# Antibody Fv variants against *Cafeteria roenbergensis* 6,7-dimethyl-8-ribityllumazine synthase

Target sequence: MASQSTSTSFEEKMAGLKSMETLNLSGFTKPVVILSTMWNLDVVSALVDGCRTELLRLGMPERLIVNIQVPGAFELPSAALEAAKAGPDAVAAVICIGVLIKGSTMHFEYISDAVSHGIMRVGLDTGVPTIFGVLTCLTDDQARERAGIAIGEGGPGHNHGIDWARTAGRMALLPEETAKALGAATASA

Starting Fv, with heavy (HC) and light (LC) chains each numbered sequentially: VH: EVQLVESGGGLVQPDGSLRLSCAVSGYEEFWLYAYNWIRQAPGKGLEWVASVYVDGKTFYNPSVKGRITISRDDSKNTFYLQMNSLRAEDTAVYYCARSNQVYVIFRAGVWGQGTLVTVSS VL: DIQLTQSPSSLSASVGDRVTITCRASQSLSNYGINYLNWYQQKPGKAPKLLIYAGNILESGVPSRFSGSGSGTDFTLTISSLQPEDFATYYCQQSYRVPFTFGQGTKVEIK

The two are predicted to dock like this:
Amino acid sequence: MASQSTSTSFEEKMAGLKSMETLNLSGFTKPVVILSTMWNLDVVSALVDGCRTELLRLGMPERLIVNIQVPGAFELPSAALEAAKAGPDAVAAVICIGVLIKGSTMHFEYISDAVSHGIMRVGLDTGVPTIFGVLTCLTDDQARERAGIAIGEGGPGHNHGIDWARTAGRMALLPEETAKALGAATASA
Amino acid sequence: EVQLVESGGGLVQPDGSLRLSCAVSGYEEFWLYAYNWIRQAPGKGLEWVASVYVDGKTFYNPSVKGRITISRDDSKNTFYLQMNSLRAEDTAVYYCARSNQVYVIFRAGVWGQGTLVTVSS
Amino acid sequence: DIQLTQSPSSLSASVGDRVTITCRASQSLSNYGINYLNWYQQKPGKAPKLLIYAGNILESGVPSRFSGSGSGTDFTLTISSLQPEDFATYYCQQSYRVPFTFGQGTKVEIK
């Protein structure tokens, strides 16, 4: 039985999410803004490189990838709002990249919580996909692992910046895909 | 504007030693990158020799392990290749190269001009 | 260790021709959708120059007539319209795991 019915199956919708490795971003005309912090630059630089490399691999025009540094993770929500305030017709996505490593005080937890909520709020308030790319780690080694820094002998590590690029690309395409799906659902014979 | 300049090449006897240097200029974040030596024997292809990463971790081609050591001095923006127990097959032009900043996808984006090492019997 | 075999070993072509060079790896160079293969150009007496990384990403400043494609074990470098300055030897290189290895090279000669 072919899946050419007028309704889209749940499995086909889930397959779209599963294929983020094959997104095509070559048609983008609006910038993607990568905000990155200046602390733990070895880790943050790796994450930014992974993110930028994946956007390019998926076809994003290089001129549309905008990189802006901010002092620290606490500044990410404010900088994200500044980048996103012109709205989704002007900005395709904002990707917030940072690293927080737990210290001996509650500073880590307070900043992590504030940054998480602030970044979520920016995306909801502006309609611009705003990606939470802040590692919250217990150790420097954990942060390096999540940035893929431990590669070489055993093959490639997993750089989470790659995931954030894919999420940004998917969310930037989501409005068009949602409109298509809704249009297909209402197009009764 | 980043420049890599090799020095220290020359003629050396078998079983001899030689130290190559690569001075890096035109960029202020030397410490943020990985550095590499790649060699090319006369008329032959390219061979990766060694890498030193931002955390000081080093990797070597098995063909040179135990005889060759890569190191970096972040205070001098310089990295080195110490070669011991040299053999005729080590004769090559040695290039220093900077990998694009991190371990994610090794790629040698900036190269020096190369320095010739000749091991003659 | 990962072996890379390039085809052809050499070729001659005219200015304006489309040229393709293939690189076959002894095992997959793909992980999590990323291809760990690079392409370099080397002119006689000069250091190599990075052209393509991650299988298909053009290095900054490299002319757009160069492109890369492929995944897994099979990769291709394409020059869409060969120019006189493209006389060189081309190498593929895997960055999947140490020891990093190069293909044997493909020499491109202009007729």
């Amino acid at each position: 039985m072919a899946s050419q019915s007028t309704s889209t199956s749940f499995e086909e919708k889930m397959a779209g999410l599963k294929s983020m490795e094959t997104l095509n971003l070559s048609g983008f005309t609006k910038p993607v803004v990568i905000l990155s912090t200046m602390w733990n630059l070895d880790v943050v630089s790796a994450l930014v490189d992974g993110c930028r490399t994946e956007l390019l691999r998926l076809g994003m025009p290089e001129r549309l990838i905008v990189n802006i540094q901010v002092p620290g993770a606490f500044e990410l929500p404010s900088a994200a709002l500044e980048a996103a305030k012109a709205g989704p017709d002007a900005v395709a996505a904002v990707i917030c990249i940072g690293v927080l490593i737990k210290g001996s005080t509650m500073h880590f937890e307070y900043i992590s919580d504030a940054v998480s909520h602030g970044i979520m709020r920016v995306g909801l308030d502006t309609g611009v996909p705003t990606i939470f790319g802040v590692l919250t780690c217990l150790t420097d080694d954990q942060a390096r692992e999540r940035a893929g820094i431990a590669i070489g002998e055993g093959g490639p590590g997993h750089n989470h910046g790659i995931d954030w690029a894919r999420t940004a690309g998917r969310m930037a395409l989501l409005p068009e895909e949602t409109a298509k799906a809704l249009g297909a659902a209402t197009a009764s014979a | 504007e980043v420049q890599l300049v090799e020095s220290g090449g020359g003629l050396v006897q078998p079983d001899g030693s030689l130290r190559l240097s690569c001075a890096v200029s035109g960029y202020e974040e030397f410490w943020l990158y990985a550095y590499n030596w790649i060699r090319q024997a006369p008329g032959k292809g390219l061979e990766w020799v060694a890498s030193v990463y931002v955390d000081g971790k080093t990797f070597y081609n098995p063909s040179v392990k135990g005889r060759i050591t890569i190191s970096r001095d972040d205070s001098k923006n310089t990295f080195y290749l110490q070669m011991n127990s040299l053999r005729a097959e080590d004769t090559a032009v040695y290039y220093c190269a900077r990998s694009n900043q991190v371990y994610v996808i090794f790629r040698a984006g900036v190269w020096g001009q190369g320095t010739l090492v000749t091991v003659s019997s | 260790d990962i072996q890379l075999t390039q085809s052809p070993s050499s070729l001659s072509a005219s200015v304006g021709d489309r040229v393709t060079i293939t690189c076959r790896a002894s095992q997959s160079l793909s992980n999590y959708g990323i291809n760990y293969l690079n392409w370099y150009q080397q002119k006689p007496g000069k250091a190599p120059k990075l052209l393509i990384y991650a299988g298909n990403i053009l290095e900054s400043g490299v002319p757009s007539r160069f492109s890369g494609s492929g995944s897994g074990t099979d990769f291709t470098l394409t020059i869409s319209s060969l120019q006189p300055e493209d006389f060189a030897t081309y190498y593929c290189q895997q960055s999947y795991r140490v020891p990093f290895t190069f293909g044997q090279g493909t020499k491109v000669e202009i007729k």

All structures and binding effects described here are computed, and none has been measured.

## 1. LC p.Asn31Tyr

LC Asn31, in CDR-L1, rests against target Pro156. With tyrosine here, the Fv is a better predicted binder and becomes the template. The contact is still with Pro156, but an aromatic face probably covers the proline ring better than a small amide does.

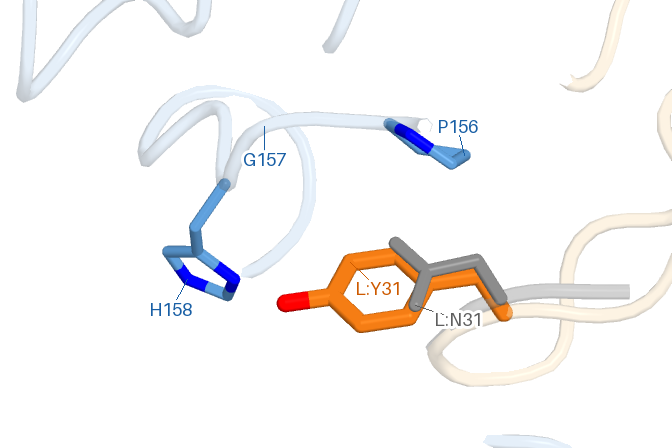
LC p.Asn31Tyr beside target Pro156, Gly157 and His158, with the old side chain gray, the new one orange and target residues blue. Throughout, dashed lines are the polar contacts of just the one model drawn; the text goes by what most predictions agree on, which may be fewer bonds.

## 2. HC p.Trp31Tyr and LC p.Tyr31Val

HC Trp31, in CDR-H1, lies against target Leu41, while LC Tyr31 covers Pro156. The modelled interface deteriorates sharply, and the template stays. HC Tyr31 finds no stable partner, LC Val31 only grazes Pro156, and LC Val98 loses target Glu153. Both smaller side chains give up nonpolar contact, so either could be responsible.

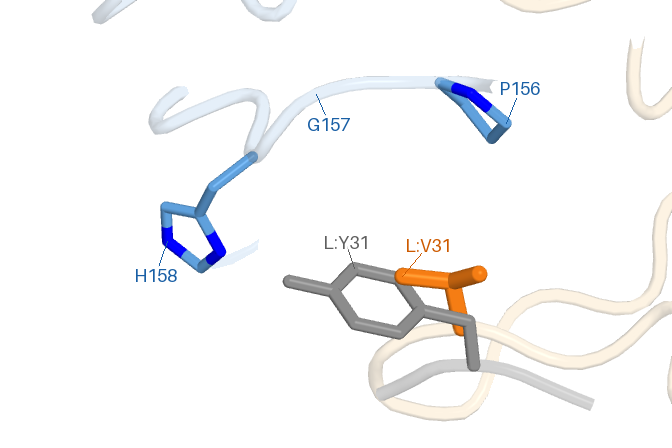
LC p.Tyr31Val near target Pro156, Gly157 and His158.

## 3. HC p.Ile105Leu

HC Ile105, in CDR-H3, just brushes target Thr53. The substitution is predicted to be harmless but brings no gain, so it is not kept. Leucine skims target Asp49 and Gly50 instead, while HC Phe59 picks up Gly152 and LC Tyr31 picks up Glu11. Such a lightly engaged position seems to accept either isomer.

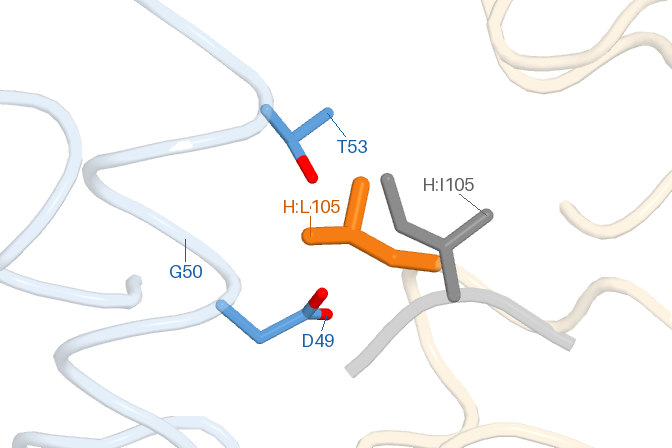
HC p.Ile105Leu with target Asp49, Gly50 and Thr53.

## 4. LC p.Arg97Lys

LC Arg97, in CDR-L3, makes glancing contact with target Gly152, Glu153 and Gly155. The calculation shows no real preference, and the template is unchanged. Lysine skirts the same loop, now including Gly154. It preserves a long, positively charged side chain, which may be all this position needs.

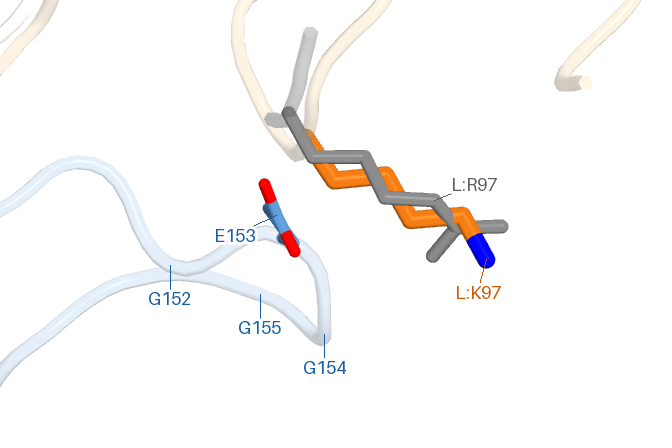
LC p.Arg97Lys along target Gly152 to Gly155.

## 5. LC p.Tyr31Glu and LC p.Tyr32Leu

LC Tyr31 sits on target Pro156. Its neighbor LC Tyr32 nestles among target Met14, His158, Ile162, Asp163 and Arg166, with a hydrogen bond to Asp163 and a backbone hydrogen bond to Arg166. This variant is a much poorer predicted binder and is dropped.

LC Leu32 retains only the backbone bond, and LC Glu31 hardly reaches Pro156. LC Val98 loses target Glu153, although HC Val102 gains Asp49 and LC Arg97 gains Gly155. Removing both aromatic rings probably costs too much packing, but their shares cannot be separated.

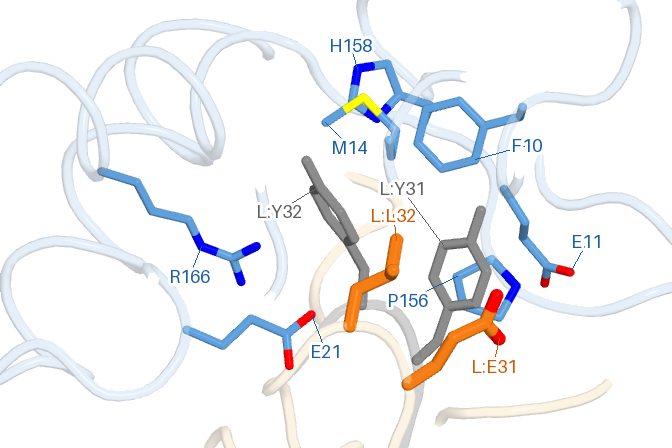
LC p.Tyr31Glu and LC p.Tyr32Leu near target Met14, Pro156, His158 and Arg166.

## 6. LC p.Tyr96Gly

LC Tyr96, in CDR-L3, leans on target Gly155 and Pro156. Glycine is disfavored by the calculation, so tyrosine stays. Without a side chain, the position scarcely meets either residue, and LC Tyr32 loses target Ile162 and Asp163, hydrogen bond included. New contacts, among them a hydrogen bond from LC Arg97 to the target Glu153 backbone, do not compensate. The ring may help seat neighboring CDR-L1 too.

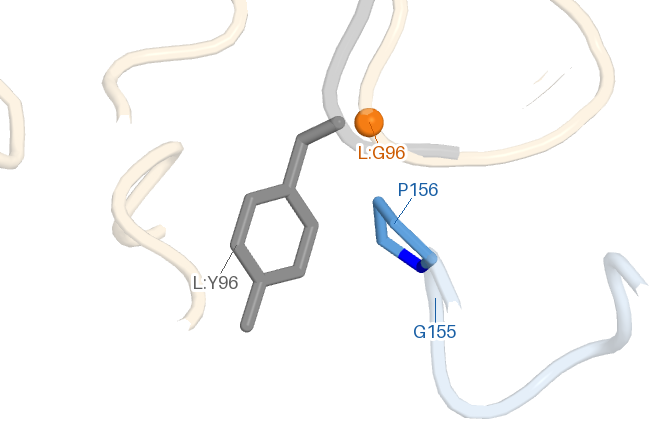
LC p.Tyr96Gly beside target Gly155 and Pro156.

## 7. HC p.Gln101Val

HC Gln101, in CDR-H3, has no consistent target contact in the template. Predicted binding is essentially unchanged, and valine is not adopted. It lightly touches target Ile149, while HC Val104 gains contact with Gly50 and a backbone hydrogen bond to Asp49. These additions apparently count for little.

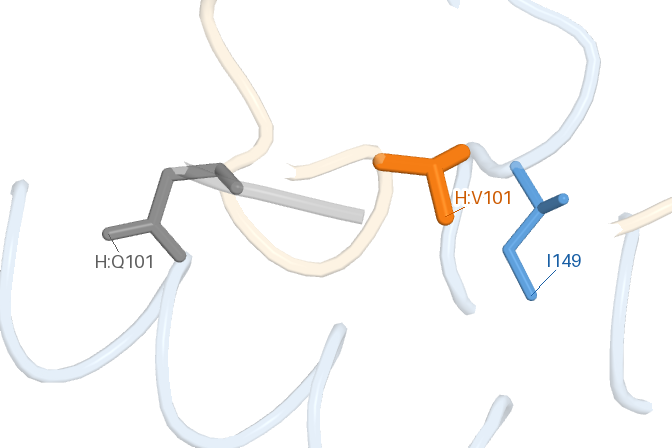
HC p.Gln101Val near target Ile149, with the old binder laid onto the new pose.

## 8. HC p.Gln101Lys and LC p.Tyr31Trp

HC Gln101 lacks a regular partner, and LC Tyr31 contacts target Pro156. The pair is predicted to be harmless, without displacing the template. LC Trp31 spreads across target Pro156, Gly157 and His158, HC Lys101 grazes Ser45, and HC Val104 gains Gly50. Another aromatic ring thus seems acceptable over the proline, unless the two substitutions offset each other.

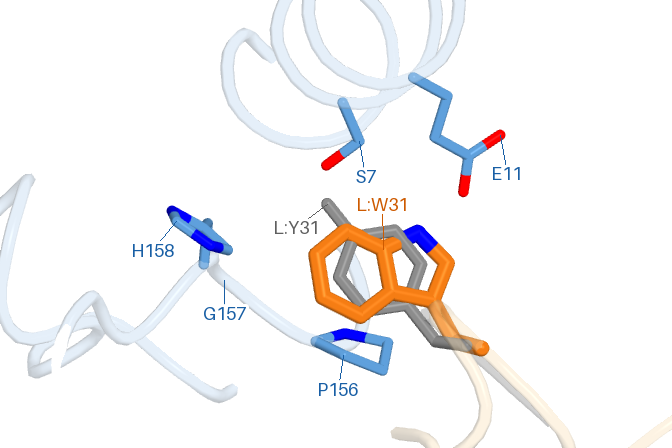
LC p.Tyr31Trp with target Pro156, Gly157 and His158.

## 9. LC p.Tyr96Thr and LC p.Val98Leu

In CDR-L3, LC Tyr96 contacts target Gly155 and Pro156, and LC Val98 meets Glu153. The calculation strongly disfavors this variant, which is discarded. LC Thr96 makes only faint contact with the tyrosine's partners, and LC Leu98 shifts to target Ile151. As with glycine in variant 6, losing the ring is a plausible cause, though leucine may add to the cost.

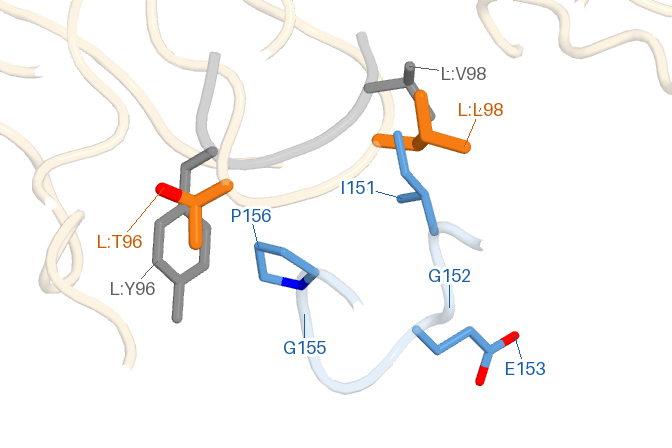
LC p.Tyr96Thr and LC p.Val98Leu along target Ile151, Gly152, Glu153, Gly155 and Pro156.

## 10. LC p.Tyr36Met and LC p.Ile57Phe

LC Tyr36, in CDR-L1, also borders target Pro156. LC Ile57, in CDR-L2, lies against the helical target residues Thr53, Leu56 and Arg57. Together the substitutions are predicted to be very harmful, and neither is kept. The model cannot place this Fv reliably, so contacts offer no explanation. A lost ring at the proline and crowding at the helix are both possibilities.

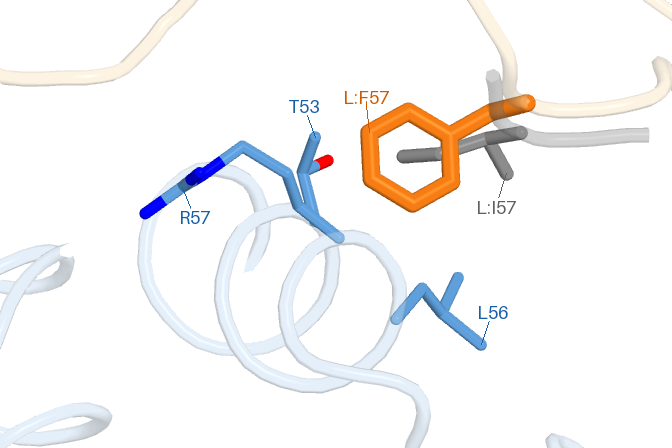
LC p.Ile57Phe near target Thr53, Leu56 and Arg57.

## 11. LC p.Tyr31Met and LC p.Arg97Thr

LC Tyr31 covers target Pro156, while LC Arg97 skims Gly152, Glu153 and Gly155. The result is a poorer predicted binder, leaving the template in place. LC Met31 still contacts Pro156, and LC Thr97 hydrogen-bonds to the backbone of Gly152 and Glu153. However, LC Tyr32 shifts toward target Pro156 and Gly157, giving up Ile162 and Asp163. As in variant 6, new bonds to the loop do not appear to repay that loss.

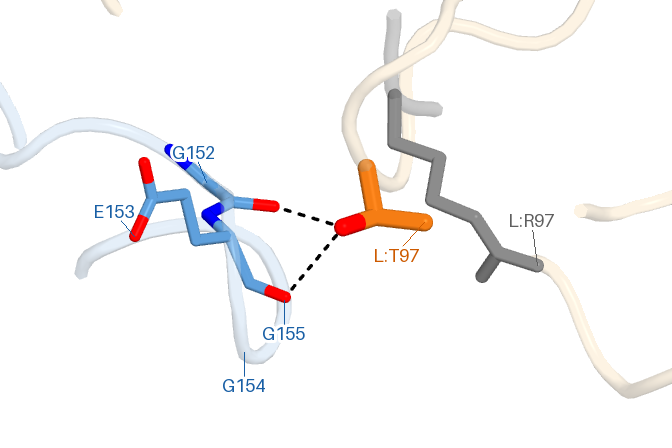
LC p.Arg97Thr beside target Gly152 to Gly155.

## 12. LC p.Tyr32Trp and LC p.Val98Gln

LC Tyr32 occupies its site between target Met14, His158, Ile162, Asp163 and Arg166, and LC Val98 contacts Glu153. The modelled interface deteriorates, so the pair is set aside. LC Trp32 keeps only His158 and the backbone bond to Arg166, while LC Gln98 moves to target Gly152. Tryptophan is bulkier and lacks the hydroxyl suited to Asp163, which may explain the decline, though glutamine could contribute.

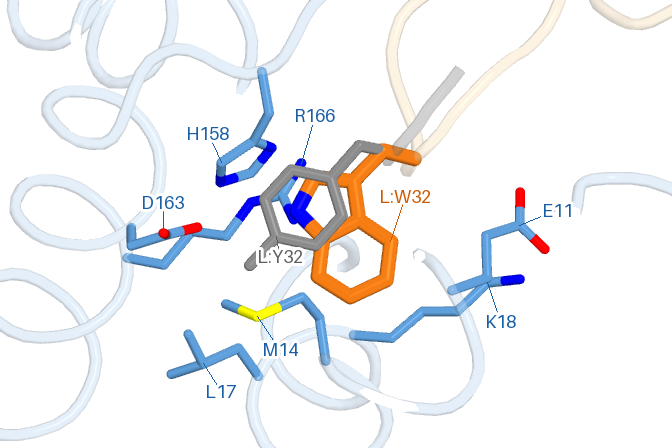
LC p.Tyr32Trp among target Met14, His158, Asp163 and Arg166.

## 13. LC p.Tyr31Asn and LC p.Arg97Gly

LC Tyr31, on target Pro156, returns to its starting identity, and LC Arg97 gives up a side chain that brushes the Gly152 to Gly155 stretch. The combination is predicted to be harmful and is not retained. LC Asn31 now scarcely reaches Pro156, LC Gly97 has no lasting contact, and LC Val98 loses target Glu153. Undoing variant 1 could be explanation enough, leaving glycine's role uncertain.

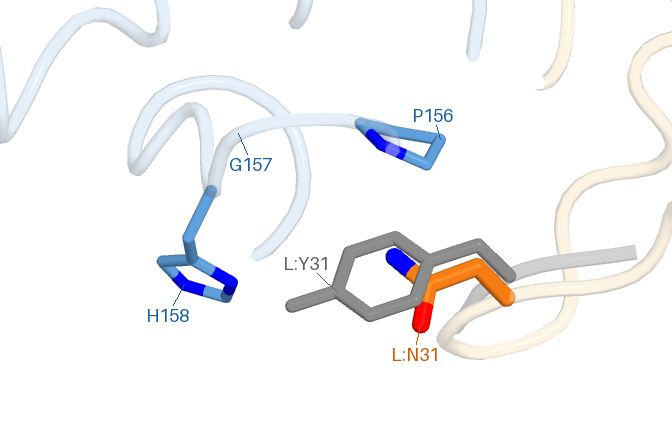
LC p.Tyr31Asn near target Pro156, Gly157 and His158.

## 14. LC p.Ile34Leu

LC Ile34, in CDR-L1, bridges target Arg57 and Ile162. The calculation rates leucine about equally, and the template keeps isoleucine. Leucine loses Arg57 but holds Ile162, suggesting that this hydrophobic contact matters more than side-chain branching.

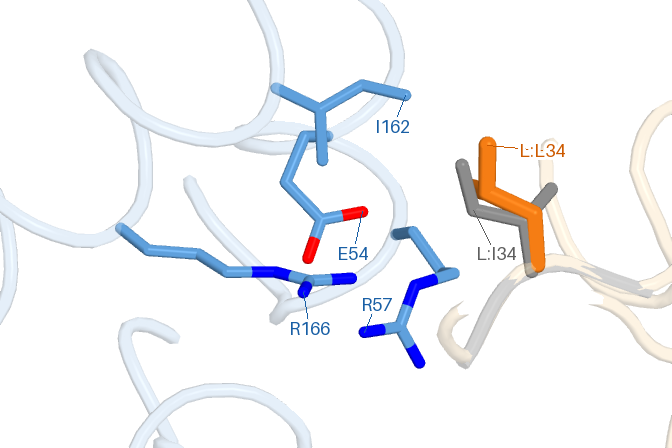
LC p.Ile34Leu with target Glu54, Arg57, Ile162 and Arg166.

## 15. LC p.Ile57Val and LC p.Arg97Lys

LC Ile57 rests on target Thr53, Leu56 and Arg57, and LC Arg97 grazes Gly152, Glu153 and Gly155. The modelled interface improves, and this variant becomes the template. LC Val57 keeps Leu56 and Arg57, framework LC Tyr53 takes over Thr53, and LC Asn56 gains packing against Arg57. LC Lys97 remains at the loop's edge.

Lysine alone was neutral in variant 4, which points to valine, although valine is not tested separately. Its smaller size may let neighboring residues settle closer to the helix.

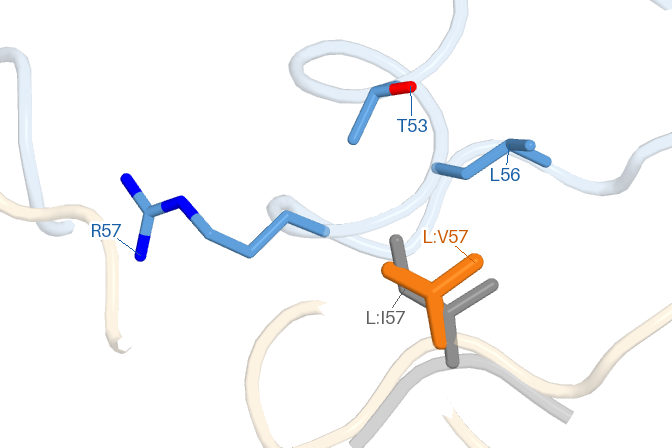
LC p.Ile57Val against target Thr53, Leu56 and Arg57.

## What the predictions favor

Variant 15 is the best design overall, carrying LC p.Asn31Tyr, p.Ile57Val and p.Arg97Lys. It is a much better predicted binder than the starting Fv, and its interface is modelled with confidence.

Final Fv: VH: EVQLVESGGGLVQPDGSLRLSCAVSGYEEFWLYAYNWIRQAPGKGLEWVASVYVDGKTFYNPSVKGRITISRDDSKNTFYLQMNSLRAEDTAVYYCARSNQVYVIFRAGVWGQGTLVTVSS VL: DIQLTQSPSSLSASVGDRVTITCRASQSLSYYGINYLNWYQQKPGKAPKLLIYAGNVLESGVPSRFSGSGSGTDFTLTISSLQPEDFATYYCQQSYKVPFTFGQGTKVEIK

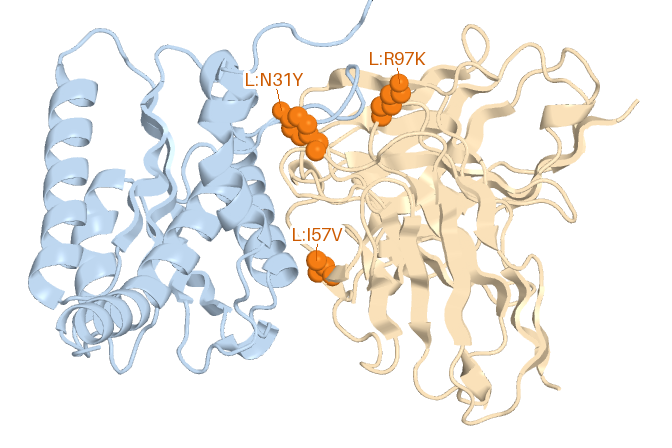
The final complex, with the target pale blue, the binder pale orange and side chains that differ from the start as orange spheres.

The predictions favor aromatic rings around target Pro156: tyrosine, or possibly tryptophan, at LC 31, and tyrosine at LC 96. LC Tyr36 also contacts the proline, though its contribution is not isolated. At LC 32 they favor tyrosine, which combines packing around target Met14, His158 and Ile162 with a hydrogen bond to Asp163.

Compact aliphatic residues suit the helical surfaces, with valine at LC 57 against target Leu56 and Arg57, and isoleucine or leucine at LC 34 against Ile162. On the heavy-chain side, the model retains HC Trp31 on target Leu41 and an untested salt bridge from HC Arg107 to Asp49. HC 101 and HC 105 tolerate the substitutions tried, and LC 97 accepts arginine or lysine.

The calculations argue against replacing the rings around target Pro156 with nonaromatic residues, or trading LC Tyr32's hold on Asp163 for extra bonds to the target loop. On weaker evidence from paired substitutions, they also discourage shrinking HC Trp31 or enlarging LC 57.